# A minibinder for a bacterial EthD domain-containing protein

Target sequence: MIKVLLFVKRKDGLSREEFRARYESGHVPLAIAELEHLRRYARNFVRPVKGLPEPGFDVVTEFWFEDWEAWKATSAYALGETGRTLAEDEAVFMDRASMRFVVVDEHVSDVDAVRASASAGSA

Starting binder sequence: MESEEEKFEEAKEALIIALLNFRFPIYEEKDPEGLKERLKEAKKYFKVFAKLARKQGYDVEFEDDEDEEDYSLEEYKRIFEVMNSYVVAILLQQ

This is the structural model for those sequences.
């Protein structure tokens, strides 16, 4: 799996609730329809903490693709003329100047398995 | 040692990310200096990509500027379109 993260702020004038609602009801179905190689898709909306400064983004979106070839095909789609539909929809509710894409090397631990091994070793 | 093919794949990956991060800000114009920095970075990656693509037999005609120029935002937008068209064309042939 190839995993890509997107960090982005809501467009000026939107509340966090408006941003989330627009993302989930409008953009998510469109993105799934347009990105044929998308295998998993998650949005992580920032929960504000009263009294702390803003982190510079309102959501971290996660995309998963089967392999490098699927990611290259998606990139060609997004960068080409075919990407205009999604880009125009993003302009409705995202601060596009704030958008940052990164490809990540995801490491996941099996917490229960690690704990079980540590307990068995201690016994 | 990396092979020529591995270097080309790495150059493609770097440029894809740079163009994705550059493409959207050119439509907002909220932070012209930050946008220029992203465009300058994308051009740097494109120069590396272009040299490696030519070694692979692709016809990449791009002004190979050895001295960095401080382009206007409008000039960087044109440069983006040229760089983007080459990357998309090559990705579609892969």
């Amino acid at each position: 799996m190839i995993k890509v993260l997107l960090f982005v702020k809501r467009k000026d004038g939107l509340s966090r609730e408006e941003f989330r609602a627009r993302y989930e009801s409008g953009h998510v179905p469109l993105a799934i329809a347009e990105l044929e190689h998308l295998r998993r898709y998650a949005r992580n909306f920032v929960r504000p903490v009263k009294g702390l400064p803003e982190p510079g983004f309102d959501v971290v979106t996660e995309f998963w693709f089967e392999d490098w070839e699927a990611w290259k095909a998606t990139s060609a789609y997004a960068l080409g003329e075919t990407g205009r539909t999604l880009a125009e929809d993003e302009a409705v509710f995202m601060d596009r100047a704030s958008m940052r894409f990164v490809v990540v090397d995801e490491h996941v631990s099996d917490v229960d398995a690690v704990r079980a091994s540590a307990s068995a070793g201690s016994a | 040692m990396e092979s020529e093919e591995e270097k080309f794949e790495e150059a493609k990956e770097a440029l894809i990310i740079a163009l994705l991060n550059f493409r959207f800000p050119i439509y907002e114009e909220k932070d012209p200096e930050g946008l220029k920095e992203r465009l300058k970075e994308a051009k740097k990656y494109f120069k590396v990509f272009a040299k490696l693509a030519r070694k692979q037999g692709y016809d990449v005609e791009f002004e190979d500027d050895e001295d960095e120029e401080d382009y206007s935002l409008e000039e960087y937008k044109r440069i983006f379109e040229v760089m983007n068209s080459y990357v998309v064309a090559i990705l579609l042939q892969q």

The site on this EthD domain combines a helical face (Trp68 to Leu79), strand residues (Arg100, Phe101, Val103) and a patch around Arg96 and Ala97. The 94-residue minibinder meets it mainly through helices 1 and 3. All structures here are computed, so every effect on binding is a prediction, not a measurement. Each mutant is made from, and compared with, the template: the best design so far.

## Along binder helix 1

Is arginine in place of Glu9 a gain, a loss or neutral?

Result: a predicted gain, and this mutant becomes the template. Glu9 has a hydrogen bond to the target's Trp68 and a salt bridge with its Lys72, whereas arginine makes no steady contact in this model. The contacts do not explain the improvement.

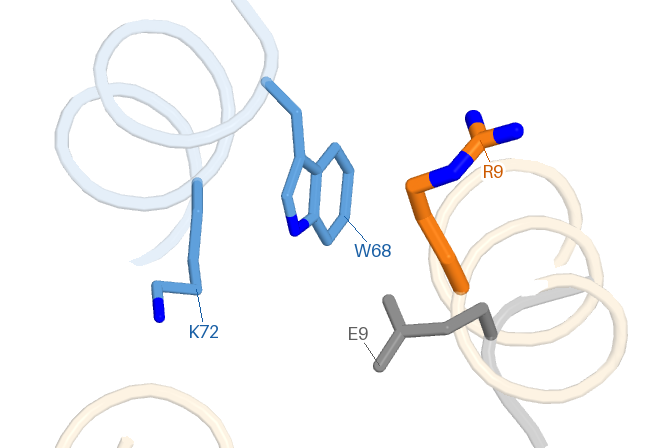
Arginine (new, orange) in place of Glu9 (old, gray), with target Trp68 and Lys72 in blue. Throughout, dashed lines are the polar contacts of just the one model drawn; the discussion ignores those that don't recur across predictions.

What does lysine in place of Phe24 do to binding?

Result: it greatly impairs predicted binding. The phenyl ring rests against target Ala87, Arg96 and Met99. Lysine touches Met99 and Phe101 and forms a salt bridge with Glu90, but brings its positive charge close to Arg96. The new ion pair probably cannot repay that repulsion and the missing ring.

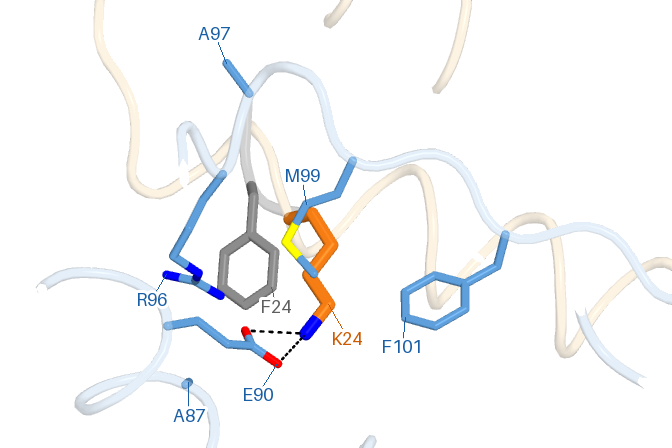
Lysine in place of Phe24, with target Ala87, Glu90, Arg96, Met99 and Phe101.

## Binder helix 3 near the target's Leu79

Does leucine in place of the binder's Val87 make a better, worse or equivalent binder?

Result: a better binder in the prediction, and the new template, keeping Arg9. Both side chains only graze target Leu79. Binder Arg23 now packs against Leu79, while binder Arg38 loses hydrogen bonds to the target backbone. The benefit may be indirect, since leucine generally suits a helix better than valine, which branches next to the backbone.

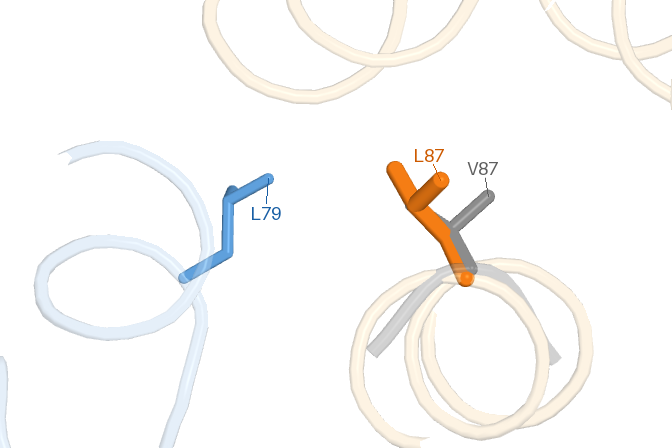
Leucine in place of binder Val87, beside target Leu79.

How does tyrosine in place of Phe80 affect binding?

Result: neutrally, with predicted binding about the same, so the template keeps Phe80. Phenylalanine has no steady target contact, and tyrosine just brushes target Leu79. The added hydroxyl seems too peripheral to matter.

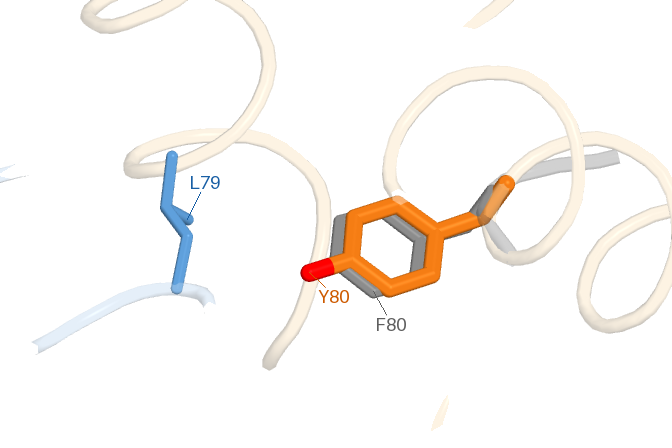
Tyrosine in place of Phe80, beside target Leu79.

## The target's strand and helical face

With valine in place of Ile17, does binding go down?

Result: no, it is predicted to stay about level, and the template is unchanged. Isoleucine lies against target Phe101 and Val103, which the shorter valine scarcely reaches. Close packing here appears dispensable.

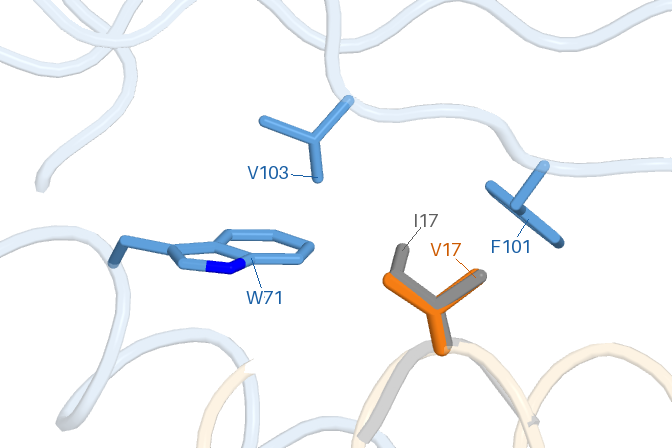
Valine in place of Ile17, with target Trp71, Phe101 and Val103.

Does lysine in place of Leu87 count as a gain, a loss or neutral?

Result: a large predicted loss. Leucine skims target Leu79, and lysine skims Ser75 and Ala76 as well, without finding an acidic partner. Binder Arg23 loses its hydrogen bond to the target's Ala78 backbone, and binder Phe24 leaves target Ala87 and Arg96. A charge in this largely nonpolar spot may unsettle the wider interface.

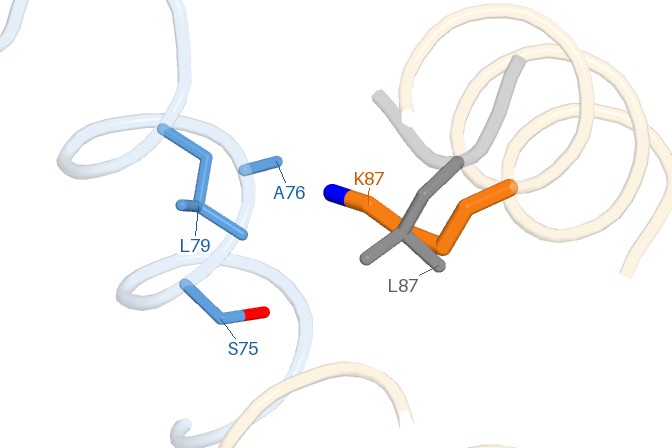
Lysine in place of Leu87, with target Ser75, Ala76 and Leu79.

What happens to binding with arginine in place of Asn21?

Result: modelled binding is impaired. Asparagine fits against target Arg100 and Phe101 and hydrogen-bonds to the Phe101 backbone. Arginine loses that bond and makes only glancing contacts. Binder Phe24 also slips off target Arg96 and Met99, and binder Pro25 off Ala97, suggesting that Asn21 helps seat this stretch of helix.

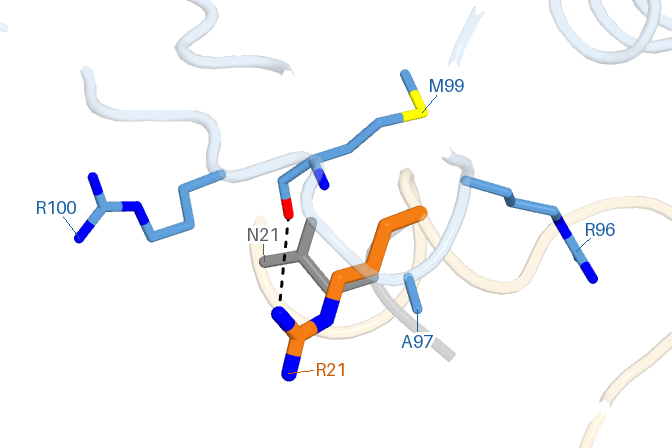
Arginine in place of Asn21, the old binder laid onto the new pose, with target Arg96, Ala97, Met99 and Arg100.

Is the mutant with glycine in place of Leu91 better, worse or equivalent?

Result: a worse binder, as computed. Leucine packs against target Lys72 and Ala76, while glycine hardly touches even Lys72. Binder Val88 also loses target Leu79. Leucine's fit against the helical face is probably missed, despite a new salt bridge between binder Glu41 and target Arg100.

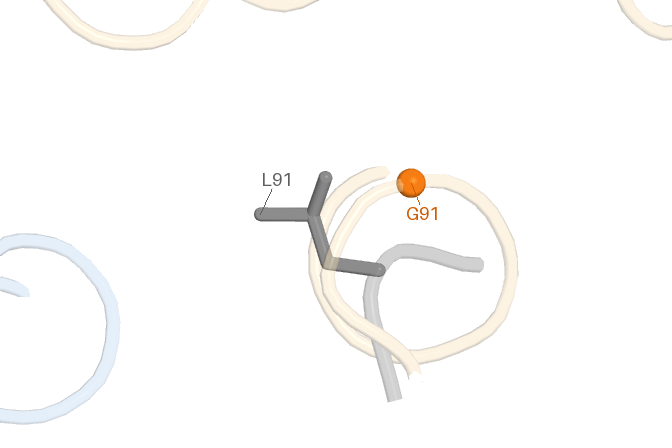
Glycine in place of Leu91, the old binder laid onto the new pose, with no target residue close enough to draw.

What is the effect of isoleucine in place of Leu87?

Result: unfavourable, as predicted binding suffers. Both isomers touch target Leu79 only lightly, but binder Arg23 loses the packing on Leu79 that arrived with leucine. Isoleucine branches next to the backbone, like valine, so shape seems to matter here as well as hydrophobicity.

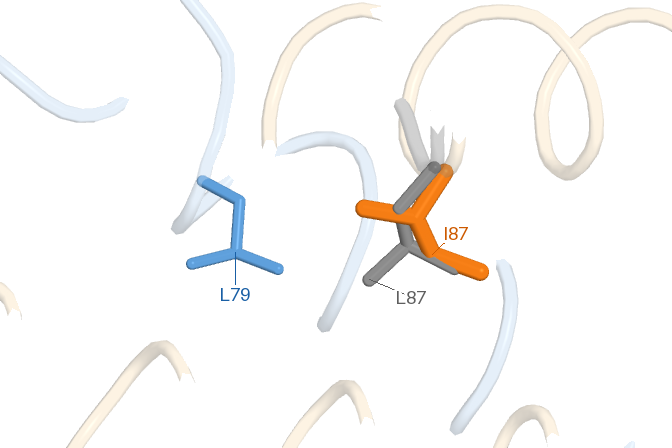
Isoleucine in place of Leu87, beside target Leu79.

Does binding fall with aspartate in place of Asn21?

Result: yes, it is predicted to fall. Aspartate keeps the contact with target Arg100 and the hydrogen bond to the Phe101 backbone, but no longer packs against Phe101. Binder Phe24 and Pro25 lose the same contacts as in the arginine mutant. The hydrogen bond alone seems insufficient, and the neutral amide may seat the helix better than either charge.

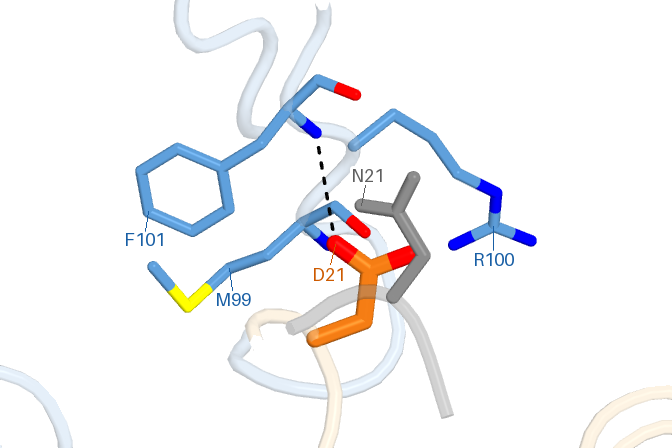
Aspartate in place of Asn21, with target Met99, Arg100 and Phe101.

Is isoleucine in place of Leu91 a gain, a loss or neutral?

Result: a large loss in predicted binding. Isoleucine packs against target Lys72 and Ala76 just as leucine does, so its own contacts leave the drop unexplained. Elsewhere, binder Lys12 comes close to the like-charged Lys72, and binder Gln94 loses its backbone hydrogen bond to that residue. The different branching may disturb the local fit.

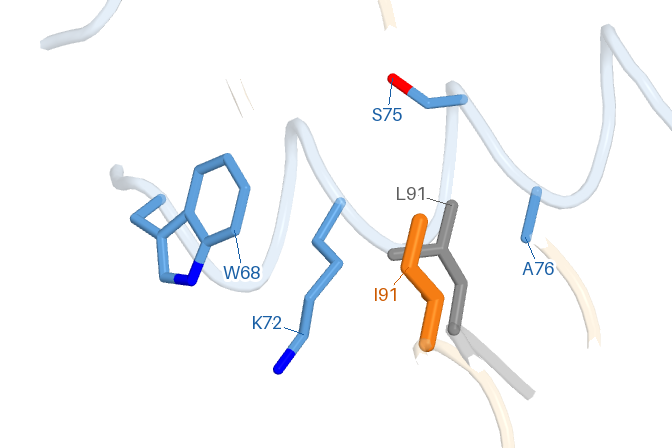
Isoleucine in place of Leu91, with target Trp68, Lys72, Ser75 and Ala76.

## Around the target's Arg96 and Phe101

What does glutamine in place of Glu28 do to binding?

Result: it leaves predicted binding essentially unchanged, and the template keeps Glu28. Glutamate lies against target Arg96 and Ala97 and forms a salt bridge with Arg96, while glutamine makes no lasting contact. That bridge may be worth little because water competes for both charges.

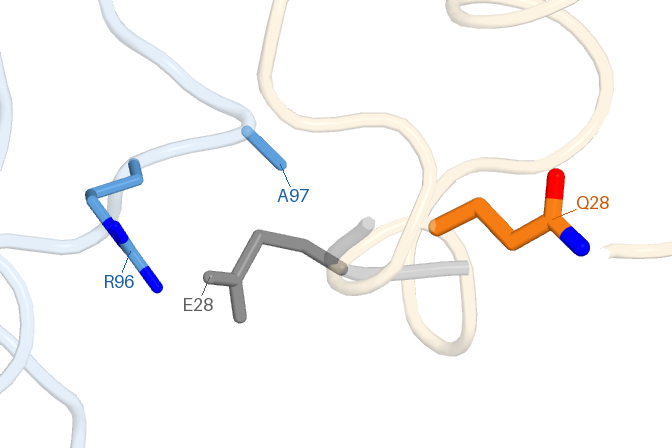
Glutamine in place of Glu28, with target Arg96 and Ala97.

Does threonine in place of Ile17 give a better, worse or equivalent binder?

Result: a roughly equivalent binder in the model, so Ile17 stays. Like valine, threonine trades close packing on target Phe101 and Val103 for a light touch. The position apparently tolerates a smaller side chain, even a polar one.

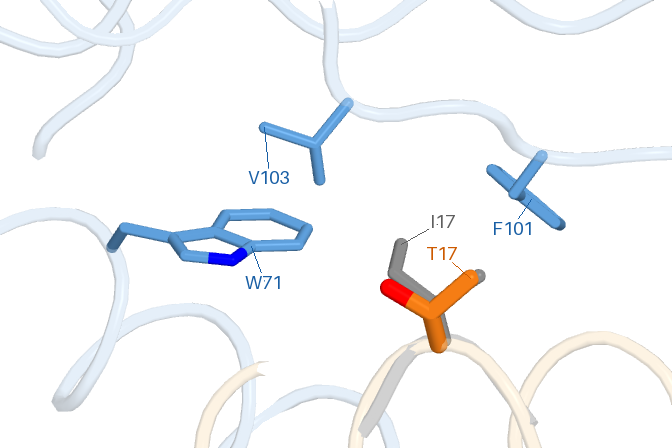
Threonine in place of Ile17, with target Trp71, Phe101 and Val103.

## The face from the target's Trp68 to Ala76

How does arginine in place of Leu91 affect binding?

Result: very unfavourably, according to the prediction. Leucine's contacts with target Lys72 and Ala76 vanish, and arginine finds no steady replacement. Binder Ile16 also loses target Ser75. A long, positive side chain probably cannot reproduce leucine's fit beside a lysine.

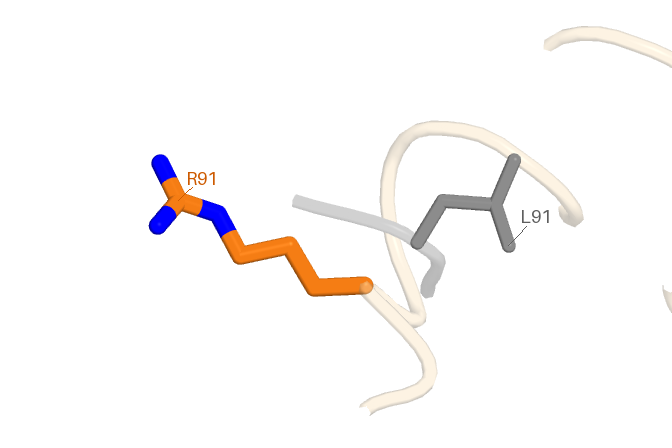
Arginine in place of Leu91, the old binder laid onto the new pose, with no target residue close enough to draw.

With alanine in place of Leu91, does binding drop?

Result: yes, predicted binding drops sharply. Alanine loses target Ala76 and only grazes Lys72, and binder Leu20 parts from target Phe101. With smaller, isomeric and charged replacements all faring worse, leucine's particular shape seems to be what counts. The contacts do not show why alanine costs more than glycine.

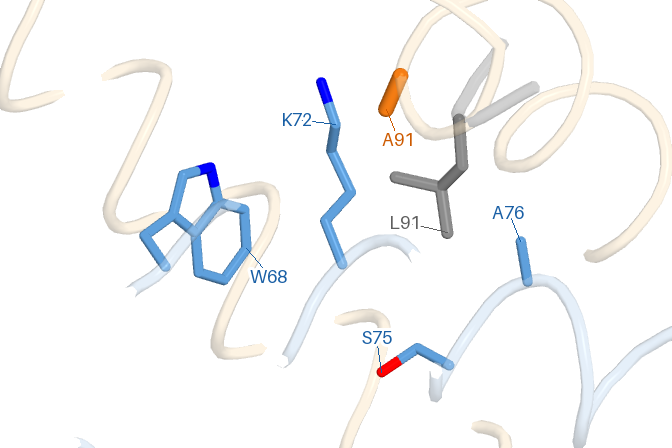
Alanine in place of Leu91, with target Trp68, Lys72, Ser75 and Ala76.

Is phenylalanine in place of Ile16 a gain, a loss or neutral?

Result: a large predicted loss. Isoleucine nestles against target Trp68, Trp71 and Ser75. Phenylalanine keeps Ser75 and reaches Lys72, but loses both tryptophans. The binder shifts on the target, and its Arg9 and Lys12, which rest against Trp68 in the template, come away. The ring is probably too bulky for this space.

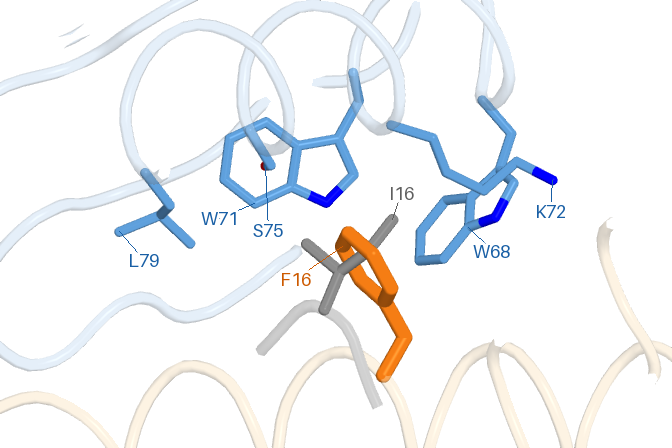
Phenylalanine in place of Ile16, with target Trp68, Trp71, Lys72, Ser75 and Leu79.

## What the target wants from a binder

The best design carries two mutations, arginine in place of Glu9 and leucine in place of Val87. It is predicted to bind far better than the starting design, with a confidently modelled interface.

Final binder sequence: MESEEEKFREAKEALIIALLNFRFPIYEEKDPEGLKERLKEAKKYFKVFAKLARKQGYDVEFEDDEDEEDYSLEEYKRIFEVMNSYLVAILLQQ

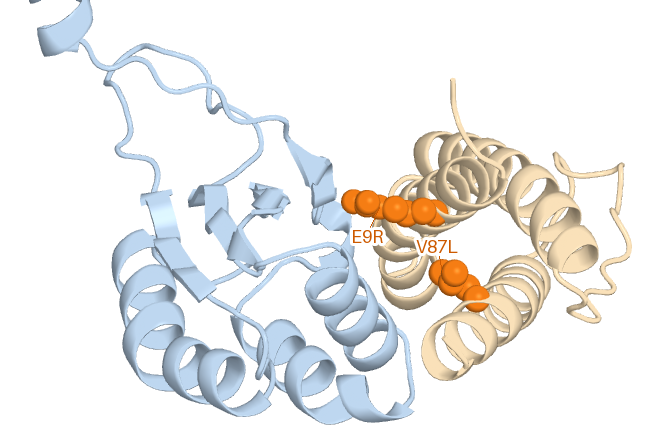
The final complex, target pale blue and binder pale orange, with the side chains that differ from the start as orange spheres.

The predictions favor a closely fitted, mostly nonpolar interface. On binder helix 1, they favor Ile16 against the target's tryptophans, the neutral amide of Asn21 at the Phe101 backbone, and the ring of Phe24 beside Arg96 and Met99. On helix 3, they favor leucine at 91, against target Lys72 and Ala76, and at 87, where it may act indirectly. Arginine is preferred to glutamate at binder position 9. Binder Leu20, Arg23 and Val88 also meet target Leu79, but are not tested by mutation.

Binder positions 17, 28 and 80 tolerate the modest changes tried. The predictions argue against a bulky ring at 16, either charge at 21, lysine at 24 or 87, branching next to the backbone at 87 or 91, and a very small or positively charged residue at 91.